The surface covered by this antibody Fv had two parts: a run of strands and loops, where hydrophobic side chains lay among polar ones, and a neighbouring patch of helices. It belonged to coenzyme PQQ synthesis protein D from Clostridium. Every structure and outcome here was predicted by a computer model, and none was tested experimentally.

The target sequence was: MLGYNTKVCQSKQIDTADLNGDKVMMNLDKGKYFALNSVGSHIWDMMIEEIYVKDLIKILLKEYNVNKKTCESNVLNYLGVLENEELITIK

The starting design was: VH: EVQLVESGGGLVQPGGSLRLSCAASGFTFSDSLMNWVRQAPGKGLEWVGQIFNKAFSYTTHYAESVKGRFTISRDDSKNSLYLQMNSLKTEDTAVYYCARLTYSGKAGDYWGQGTTVTVSS VL: DIVMTQTPLSLSVTPGQPASISCKSSQSLVAEFGRVGLNWVLQKPGQSPQRLIYEVSNRDSGVPDRFSGSGSGTDFTLKISRVEAEDVGVYYCMQFLDLVTFGQGTKLEIK

Structure prediction before any mutation:
């Protein structure tokens, strides 16, 4: 179950590139793609190496003026979608 | 000064084939996700399919209505997009647009003038 | 497939009056930190389509400020605060979340 003490990392089979000026990720095996806004792109880049969700949230709270519960909820929801689409791995 | 110019439209009988071309200029075609969109006479816009760039292995997607009959390809050295249409049906009669469609205002959307395909006995 | 449903399909407006077009998607188009792939496209008579609004509420370059977009989730709205003669045409909502789908179009005419 994805939570604070979970480690997350980009899946190895996922390609990313700029496309029409947007950062896009594609699972080439499925042919499905996802376009990210700037915050989503930043979070994606933080997962190049394994990172605990709690540490990822700590960094975001220092970088953005957002309350803790809102940040936690939004990040967990985002990572849940990415896990469901096999764009990240969890431990 | 961006241009997308479609060509290759015409009259064809049901069951026939036709190849459309789109010549692009004024933007970096090789970095672009490209689309075909069609509009039947008096009807709305219908997405036909798309082709990604080289970074995504030129992956293609198609609307269910054309899957298995239409093939999208591109030649980045010629800044050209293609639509091969096989097993044409009367319901494929439409104006076909070449388009670059984006989520972001940072990169603009571009549409060609369209080329007309008529499938009729 | 994500289905996009527009209402009304036809709209006749006196110049200077407001107009409102609704677009509903069969599933949510909003994802955390993703691009919200809901755009509005205008096709003026005899012309190719052109993008009007991107990502729900952002006007494209050169689009007058009388045009505004709003909405979230499955419900989106395009408003024209004061319709002018140049606004005639067919308005489409379109989604980019999963492939590409257009609404049926709303034809705007001047009464």
């Amino acid at each position: 179950m994805l939570g604070y003490n979970t480690k997350v990392c980009q899946s190895k089979q996922i390609d990313t590139a700029d496309l029409n000026g947007d950062k896009v990720m594609m699972n080439l095996d499925k042919g499905k793609y996802f376009a990210l806004n700037s915050v989503g792109s930043h979070i994606w880049d933080m997962m190049i190496e394994e990172i605990y969700v709690k540490d990822l949230i700590k960094i975001l709270l220092k970088e953005y003026n957002v309350n803790k519960k809102t940040c936690e909820s939004n990040v967990l929801n985002y990572l849940g979608v990415l896990e469901n689409e096999e764009l990240i791995t969890i431990k | 000064e961006v241009q997308l110019v479609e060509s290759g439209g015409g009259l064809v009988q049901p069951g026939g084939s036709l190849r459309l071309s789109c010549a692009a200029s004024g933007f970096t075609f090789s970095d672009s996700l490209m689309n075909w969109v069609r509009q039947a006479p008096g009807k709305g816009l219908e997405w036909v399919g798309q082709i990604f760039n080289k970074a995504f292995s030129y992956t293609t997607h198609y609307a269910e209505s054309v899957k298995g009959r239409f093939t999208i390809s591109r030649d980045d050295s010629k800044n050209s997009l293609y639509l091969q249409m096989n097993s044409l049906k009367t319901e494929d009669t439409a104006v076909y647009y070449c388009a670059r469609l984006t989520y972001s205002g940072k990169a603009g959307d571009y549409w060609g003038q369209g080329t007309t395909v008529t499938v009729s006995s | 497939d994500i289905v996009m449903t527009q209402t009304p399909l036809s709209l006749s407006v006196t110049p200077g009056q407001p107009a409102s077009i609704s677009c509903k998607s069969s599933q949510s188009l909003v994802a955390e930190f993703g691009r919200v792939g809901l755009n509005w496209v205008l096709q003026k008579p005899g012309q190719s389509p052109q993008r009007l609004i991107y990502e729900v509420s952002n006007r494209d370059s050169g689009v007058p400020d009388r045009f505004s977009g709003s909405g979230s989730g499955t419900d989106f709205t395009l408003k024209i605060s004061r319709v002018e003669a140049e606004d005639v045409g067919v308005y489409y909502c379109m989604q980019f979340l999963d492939l590409v789908t257009f609404g049926q179009g709303t034809k705007l005419e001047i009464k």

Numbering ran sequentially along each chain, with no antibody scheme. At the outset, VH Phe52 and Phe56 rested on the target's strands around Leu19 and Met26, while VL Phe33 sat against the helices.

## Round 1: VH 56 and 107, VL 33

The series opened with VH phenylalanine 56 to tryptophan, VH alanine 107 to asparagine and VL phenylalanine 33 to glutamine, which together scored far below the start. The variant could not be placed reliably on the target. Both phenylalanines had made broad contacts, so a bulkier ring or a polar amide may have spoiled the fit, but no single substitution could be blamed.

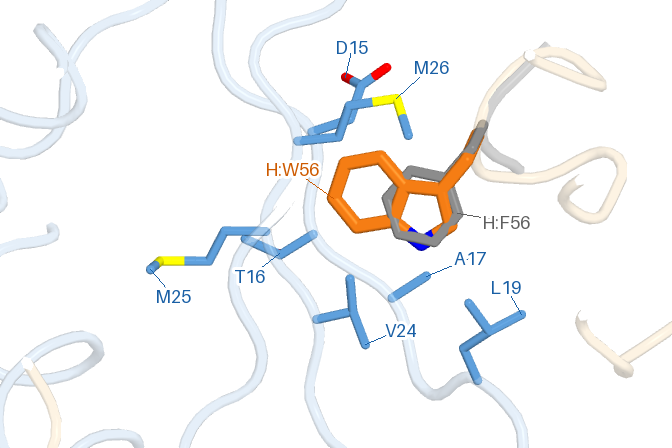
VH phenylalanine 56 to tryptophan, laid onto the starting pose near target Leu19 and Met26, with the old side chain gray, the new orange and target residues blue. The close-ups each come from a single predicted structure, whose polar contacts are dashed; the text goes by what most predictions agree on, which may be fewer bonds.

## Round 2: VL 32

VL glutamate 32 to proline lowered predicted affinity. The glutamate had lain against target Asn74 and Tyr78, but the variant's position was too uncertain to compare contacts. Proline restricts the backbone, which perhaps did not suit the loop as it then stood. The start remained the running best.

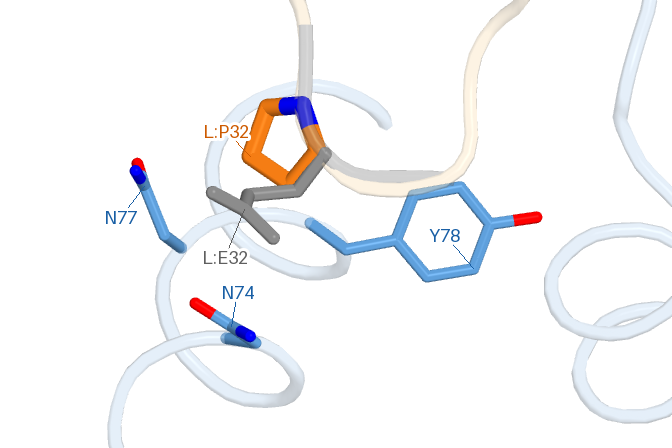
VL glutamate 32 to proline, beside target Asn74, Asn77 and Tyr78.

## Round 3: VL 34

With VL glycine 34 to isoleucine, predicted affinity was far higher. Glycine, having no side chain, had only grazed the target. Isoleucine reached the rings of target Phe34 and Tyr78, probably filling a hydrophobic gap between strand and helix. Some VH contacts shifted too. This variant became the running best.

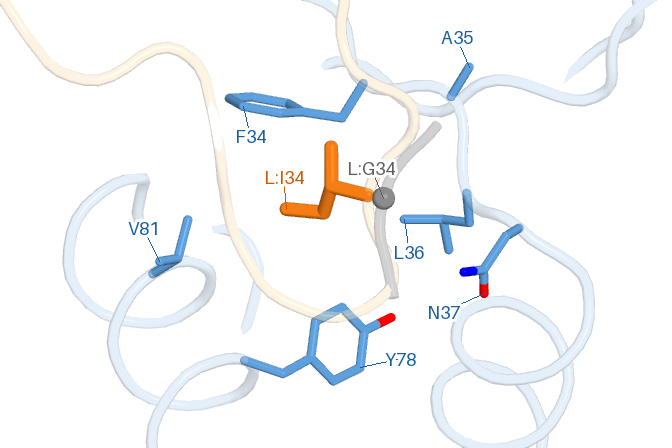
VL glycine 34 to isoleucine, near target Phe34 and Tyr78.

## Round 4: VL 32, 35 and 38

Next came three VL substitutions, glutamate 32 to proline, arginine 35 to leucine and leucine 38 to methionine, which scored about level with the running best. VL Pro32 stayed against target Asn74 and Asn77 but lost a backbone hydrogen bond to the latter. VL Leu35 exchanged a hydrogen bond to target Leu36 for packing against Leu36 and Asn37. Neither residue at VL 38 made lasting contact. The set was not kept.

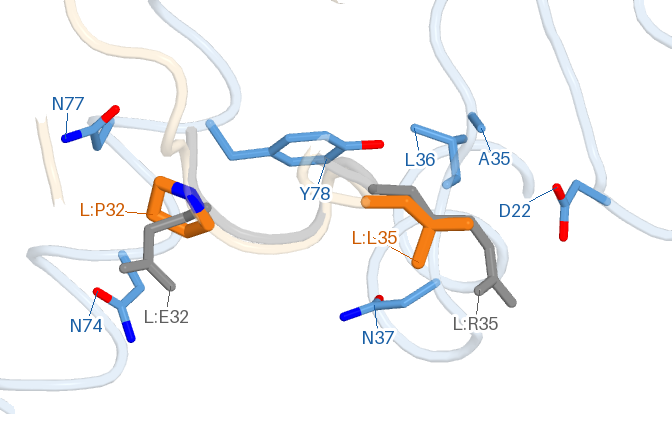
VL arginine 35 to leucine and glutamate 32 to proline, with target Ala35, Asn37 and Asn77.

## Round 5: VH 101 and 102, VL 32

VH leucine 101 to threonine, VH threonine 102 to leucine and VL glutamate 32 to leucine scored below the running best. Both VH positions lost hold of target Asn20, as did VH Asp31, while VL Leu32 gave up the hydrogen bond to target Asn77. A looser grip on the Asn20 loop was a plausible cause, though the substitutions were not tested separately.

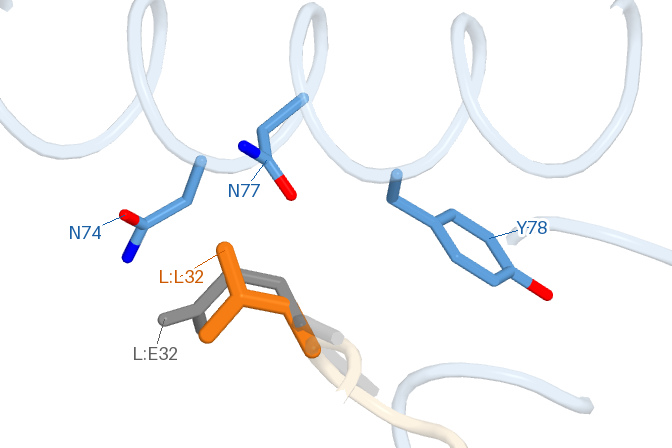
VL glutamate 32 to leucine, beside target Asn74 and Asn77.

## Round 6: VL 35

On its own, VL arginine 35 to leucine gave lower predicted affinity. The backbone pairing with target Ala35 survived, and leucine added packing. However, arginine's hydrogen bond to the backbone of target Leu36 disappeared, along with one from VH Tyr103 to target Ala35. In this setting, packing apparently did not repay the lost bonds.

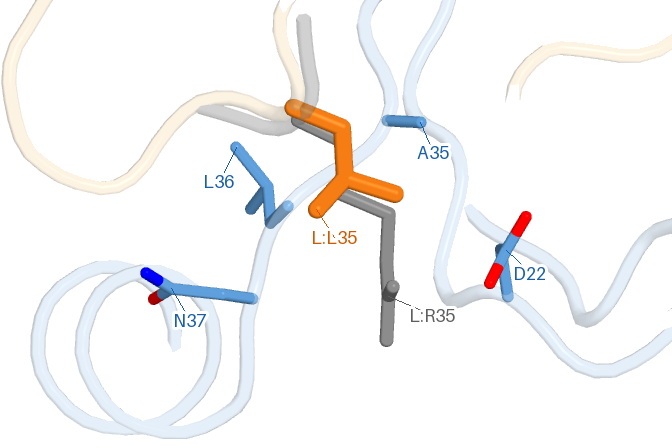
VL arginine 35 to leucine, near target Ala35, Leu36 and Asn37.

## Round 7: VH 107

VH alanine 107 to serine left predicted affinity essentially unchanged. Alanine had touched target Asn20, and serine's hydroxyl bonded to that residue's backbone. A hydroxyl must shed water to form such a bond, so gain and cost may have cancelled. Alanine stayed.

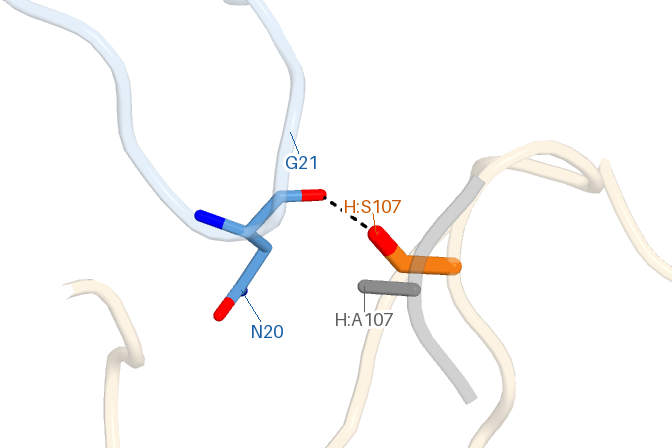
VH alanine 107 to serine, beside target Asn20 and Gly21.

## Round 8: VL 97

VL leucine 97 to arginine scored on a par with the running best. Leucine had only brushed target Lys32 and Phe34. Arginine settled against Phe34, but VL Ile34 lost its own contact with that ring, suggesting an even trade. Leucine was retained.

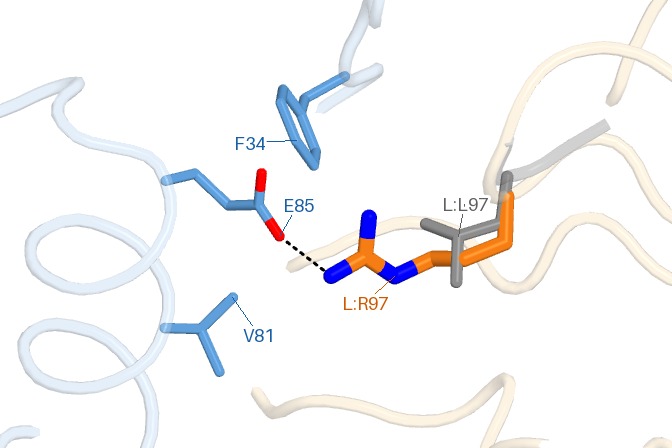
VL leucine 97 to arginine, with target Phe34, Val81 and Glu85.

## Round 9: VL 35

Predicted affinity was lower with VL arginine 35 to methionine. The flexible side chain spread over target Asp22, Ala35, Leu36 and Asn37, yet the same hydrogen bonds vanished as in round 6. Again, a hydrophobic residue introduced alone seemed unable to make up for them.

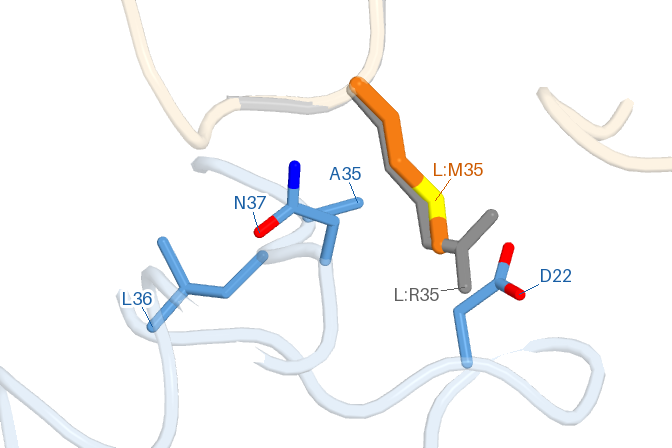
VL arginine 35 to methionine, near target Asp22, Ala35 and Leu36.

## Round 10: VH 56

VH phenylalanine 56 to methionine scored below the running best. The ring had covered a wide stretch of the target, including Leu19 and Val24, whereas methionine reached only Ala17 and Met26. Hydrogen bonds from VH Asp31 and Asn53 went as well. This surface appeared to suit a flat ring better than a thin chain.

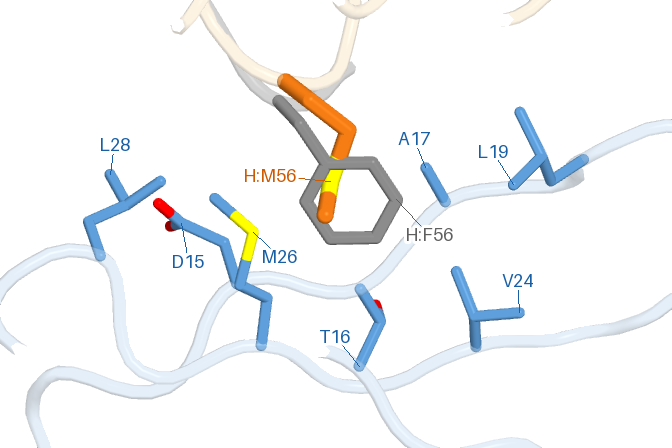
VH phenylalanine 56 to methionine, over target Ala17, Leu19 and Met26.

## Round 11: VL 31, 32 and 35

In VL, alanine 31 to leucine, glutamate 32 to proline and arginine 35 to leucine together scored above the running best, and all were carried forward. VL Leu31 offered target Val81 a larger hydrophobic partner, Pro32 stayed against target Asn74 and Asn77, and Leu35 lay along target Asp22 and Ala35 through Asn37. VH Gln50 gained a hydrogen bond to target Tyr33, while bonds to target Asn20, Leu36 and Asn77 were lost.

Recall that Pro32 and Leu35 had each lowered predicted affinity alone, and had been neutral alongside Met38. That pointed toward Leu31, but it was never tried by itself, so the gain belonged to the combination.

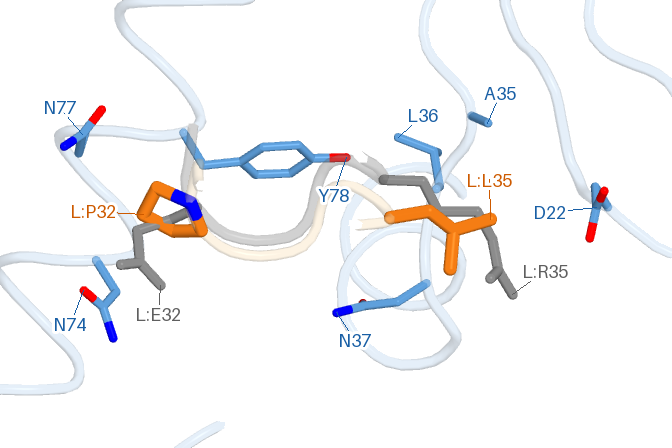
VL arginine 35 to leucine and glutamate 32 to proline, with target Asp22, Ala35 and Asn74.

## Round 12: VH 33 and 103, VL 32

VH leucine 33 to phenylalanine, VH tyrosine 103 to histidine and VL proline 32 to phenylalanine sent predicted affinity far lower. VH Phe33 made new packing, but the smaller VH His103 no longer reached target Asp22 or Val24. VH Gln50 lost its hydrogen bond, and VH Phe52 left target Leu19. VL Phe32 touched the same residues as proline had. Added bulk may have displaced useful contacts, though no one substitution could be singled out.

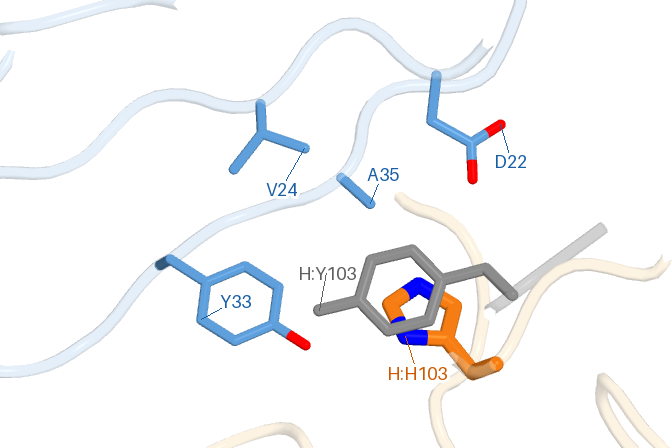
VH tyrosine 103 to histidine, among target Asp22, Val24, Tyr33 and Ala35.

## Round 13: VL 96

VL phenylalanine 96 to methionine raised predicted affinity and gave the new running best. Neither side chain touched the target consistently, so the contacts did not explain this result. An indirect effect within the antibody was possible.

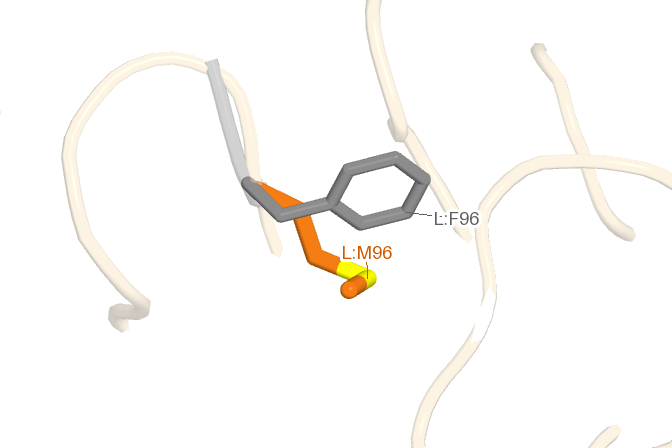
VL phenylalanine 96 to methionine, with no target residue near enough to draw.

## Round 14: VH 107

VH alanine 107 to serine returned in this newer background and made no real difference. Once more, packing against target Asn20 became a hydrogen bond to its backbone. Either small residue seemed acceptable, and alanine remained.

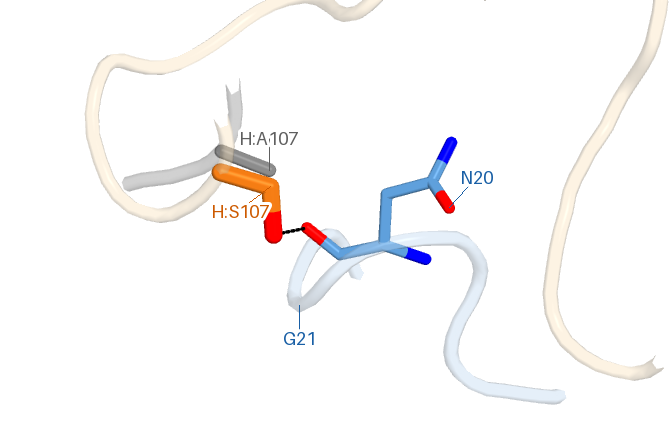
VH alanine 107 to serine, next to target Asn20 and Gly21.

## Round 15: VH 103, VL 34 and 97

A variant with VH tyrosine 103 to threonine, VL isoleucine 34 to tyrosine and VL leucine 97 to aspartate scored far below the running best. Threonine lost the contacts with target Asp22 and Ala35, and aspartate lost leucine's contact with target Phe34. VL Tyr34 still met target Phe34 and Tyr78, and VH Lys106 gained a salt bridge to target Asp22. The short, polar replacements may have left too much surface uncovered, but the substitutions' effects could not be separated.

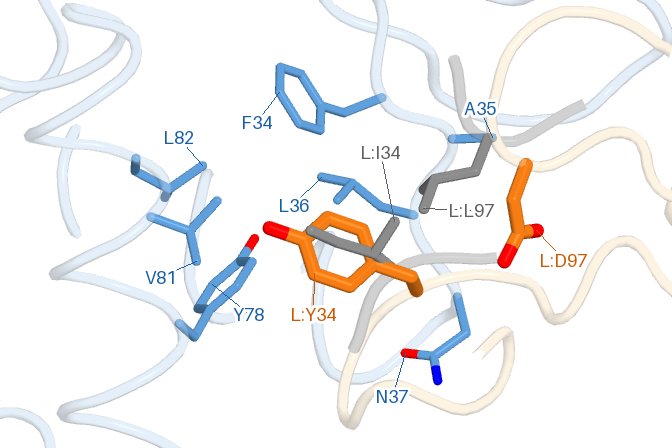
VL isoleucine 34 to tyrosine and leucine 97 to aspartate, near target Phe34, Leu36 and Tyr78.

## Round 16: VH 52

Changing VH phenylalanine 52 to leucine lowered predicted affinity. The ring had spanned target Leu19, Met26 and Tyr33, while leucine kept only Tyr33. VH Leu33 picked up contacts with target Leu19 and Tyr33, apparently without making up the difference.

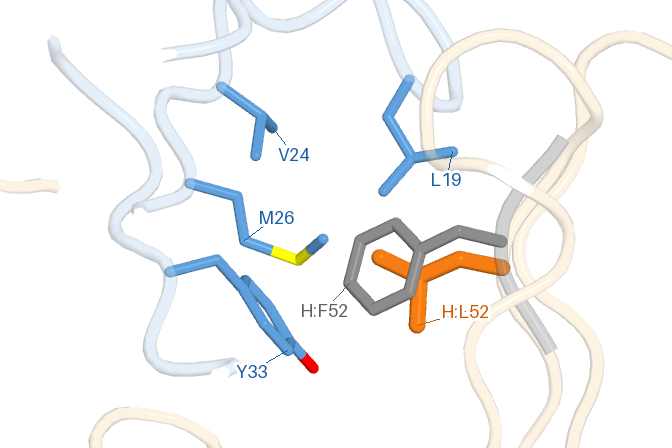
VH phenylalanine 52 to leucine, beside target Leu19, Met26 and Tyr33.

## Round 17: VH 52

VH phenylalanine 52 to valine also scored below the running best. Of the ring's partners, valine retained just target Met26, although VH Leu33 and Phe56 gained contacts. Together with the leucine result, this suggested that the position needed the ring's reach as well as its hydrophobicity.

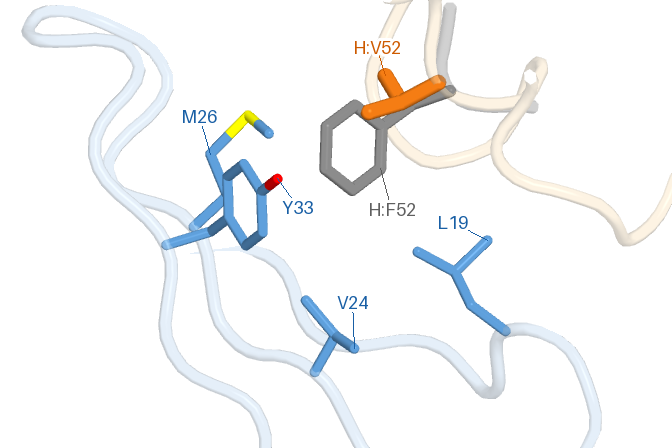
VH phenylalanine 52 to valine, beside target Leu19, Met26 and Tyr33.

## What the predictions favored

The best design overall came from round 13 and scored far above the start. It carried VL Leu31, Pro32, Ile34, Leu35 and Met96, with VH unchanged, and its interface was predicted with confidence.

Its sequence was: VH: EVQLVESGGGLVQPGGSLRLSCAASGFTFSDSLMNWVRQAPGKGLEWVGQIFNKAFSYTTHYAESVKGRFTISRDDSKNSLYLQMNSLKTEDTAVYYCARLTYSGKAGDYWGQGTTVTVSS VL: DIVMTQTPLSLSVTPGQPASISCKSSQSLVLPFILVGLNWVLQKPGQSPQRLIYEVSNRDSGVPDRFSGSGSGTDFTLKISRVEAEDVGVYYCMQMLDLVTFGQGTKLEIK

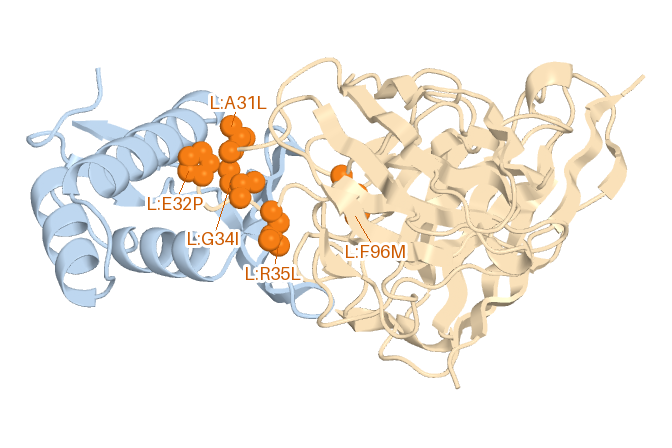
The whole final complex, with the target pale blue, the binder pale orange and side chains that differ from the start as orange spheres.

So what did this target want? On the strands around its Leu19 and Met26, the predictions favored phenylalanine at VH 52 and 56. Toward the helices, they favored a design that kept VL Phe33 and placed hydrophobic isoleucine at VL 34 against target Phe34 and Tyr78, the clearest gain from one substitution. Hydrogen bonds completed that interface, from VH Asp31 and Ser32 to target Asn20, from VH Tyr103 and Ser104 to target Asp22, and from the backbone of VL 33 and 35 to target Asn37 and Ala35.

VL Leu31, Pro32 and Leu35 were favored as a set, and VL Met96 for reasons unseen. VH 107 tolerated alanine or serine, and VL 97 leucine or arginine. The predictions argued against shrinking the rings at VH 52 and 56, against replacing VL Arg35 with a hydrophobic residue in isolation, and, less certainly, against combinations that removed VL Phe33 or VH Tyr103 or pulled VH 101 and 102 away from target Asn20.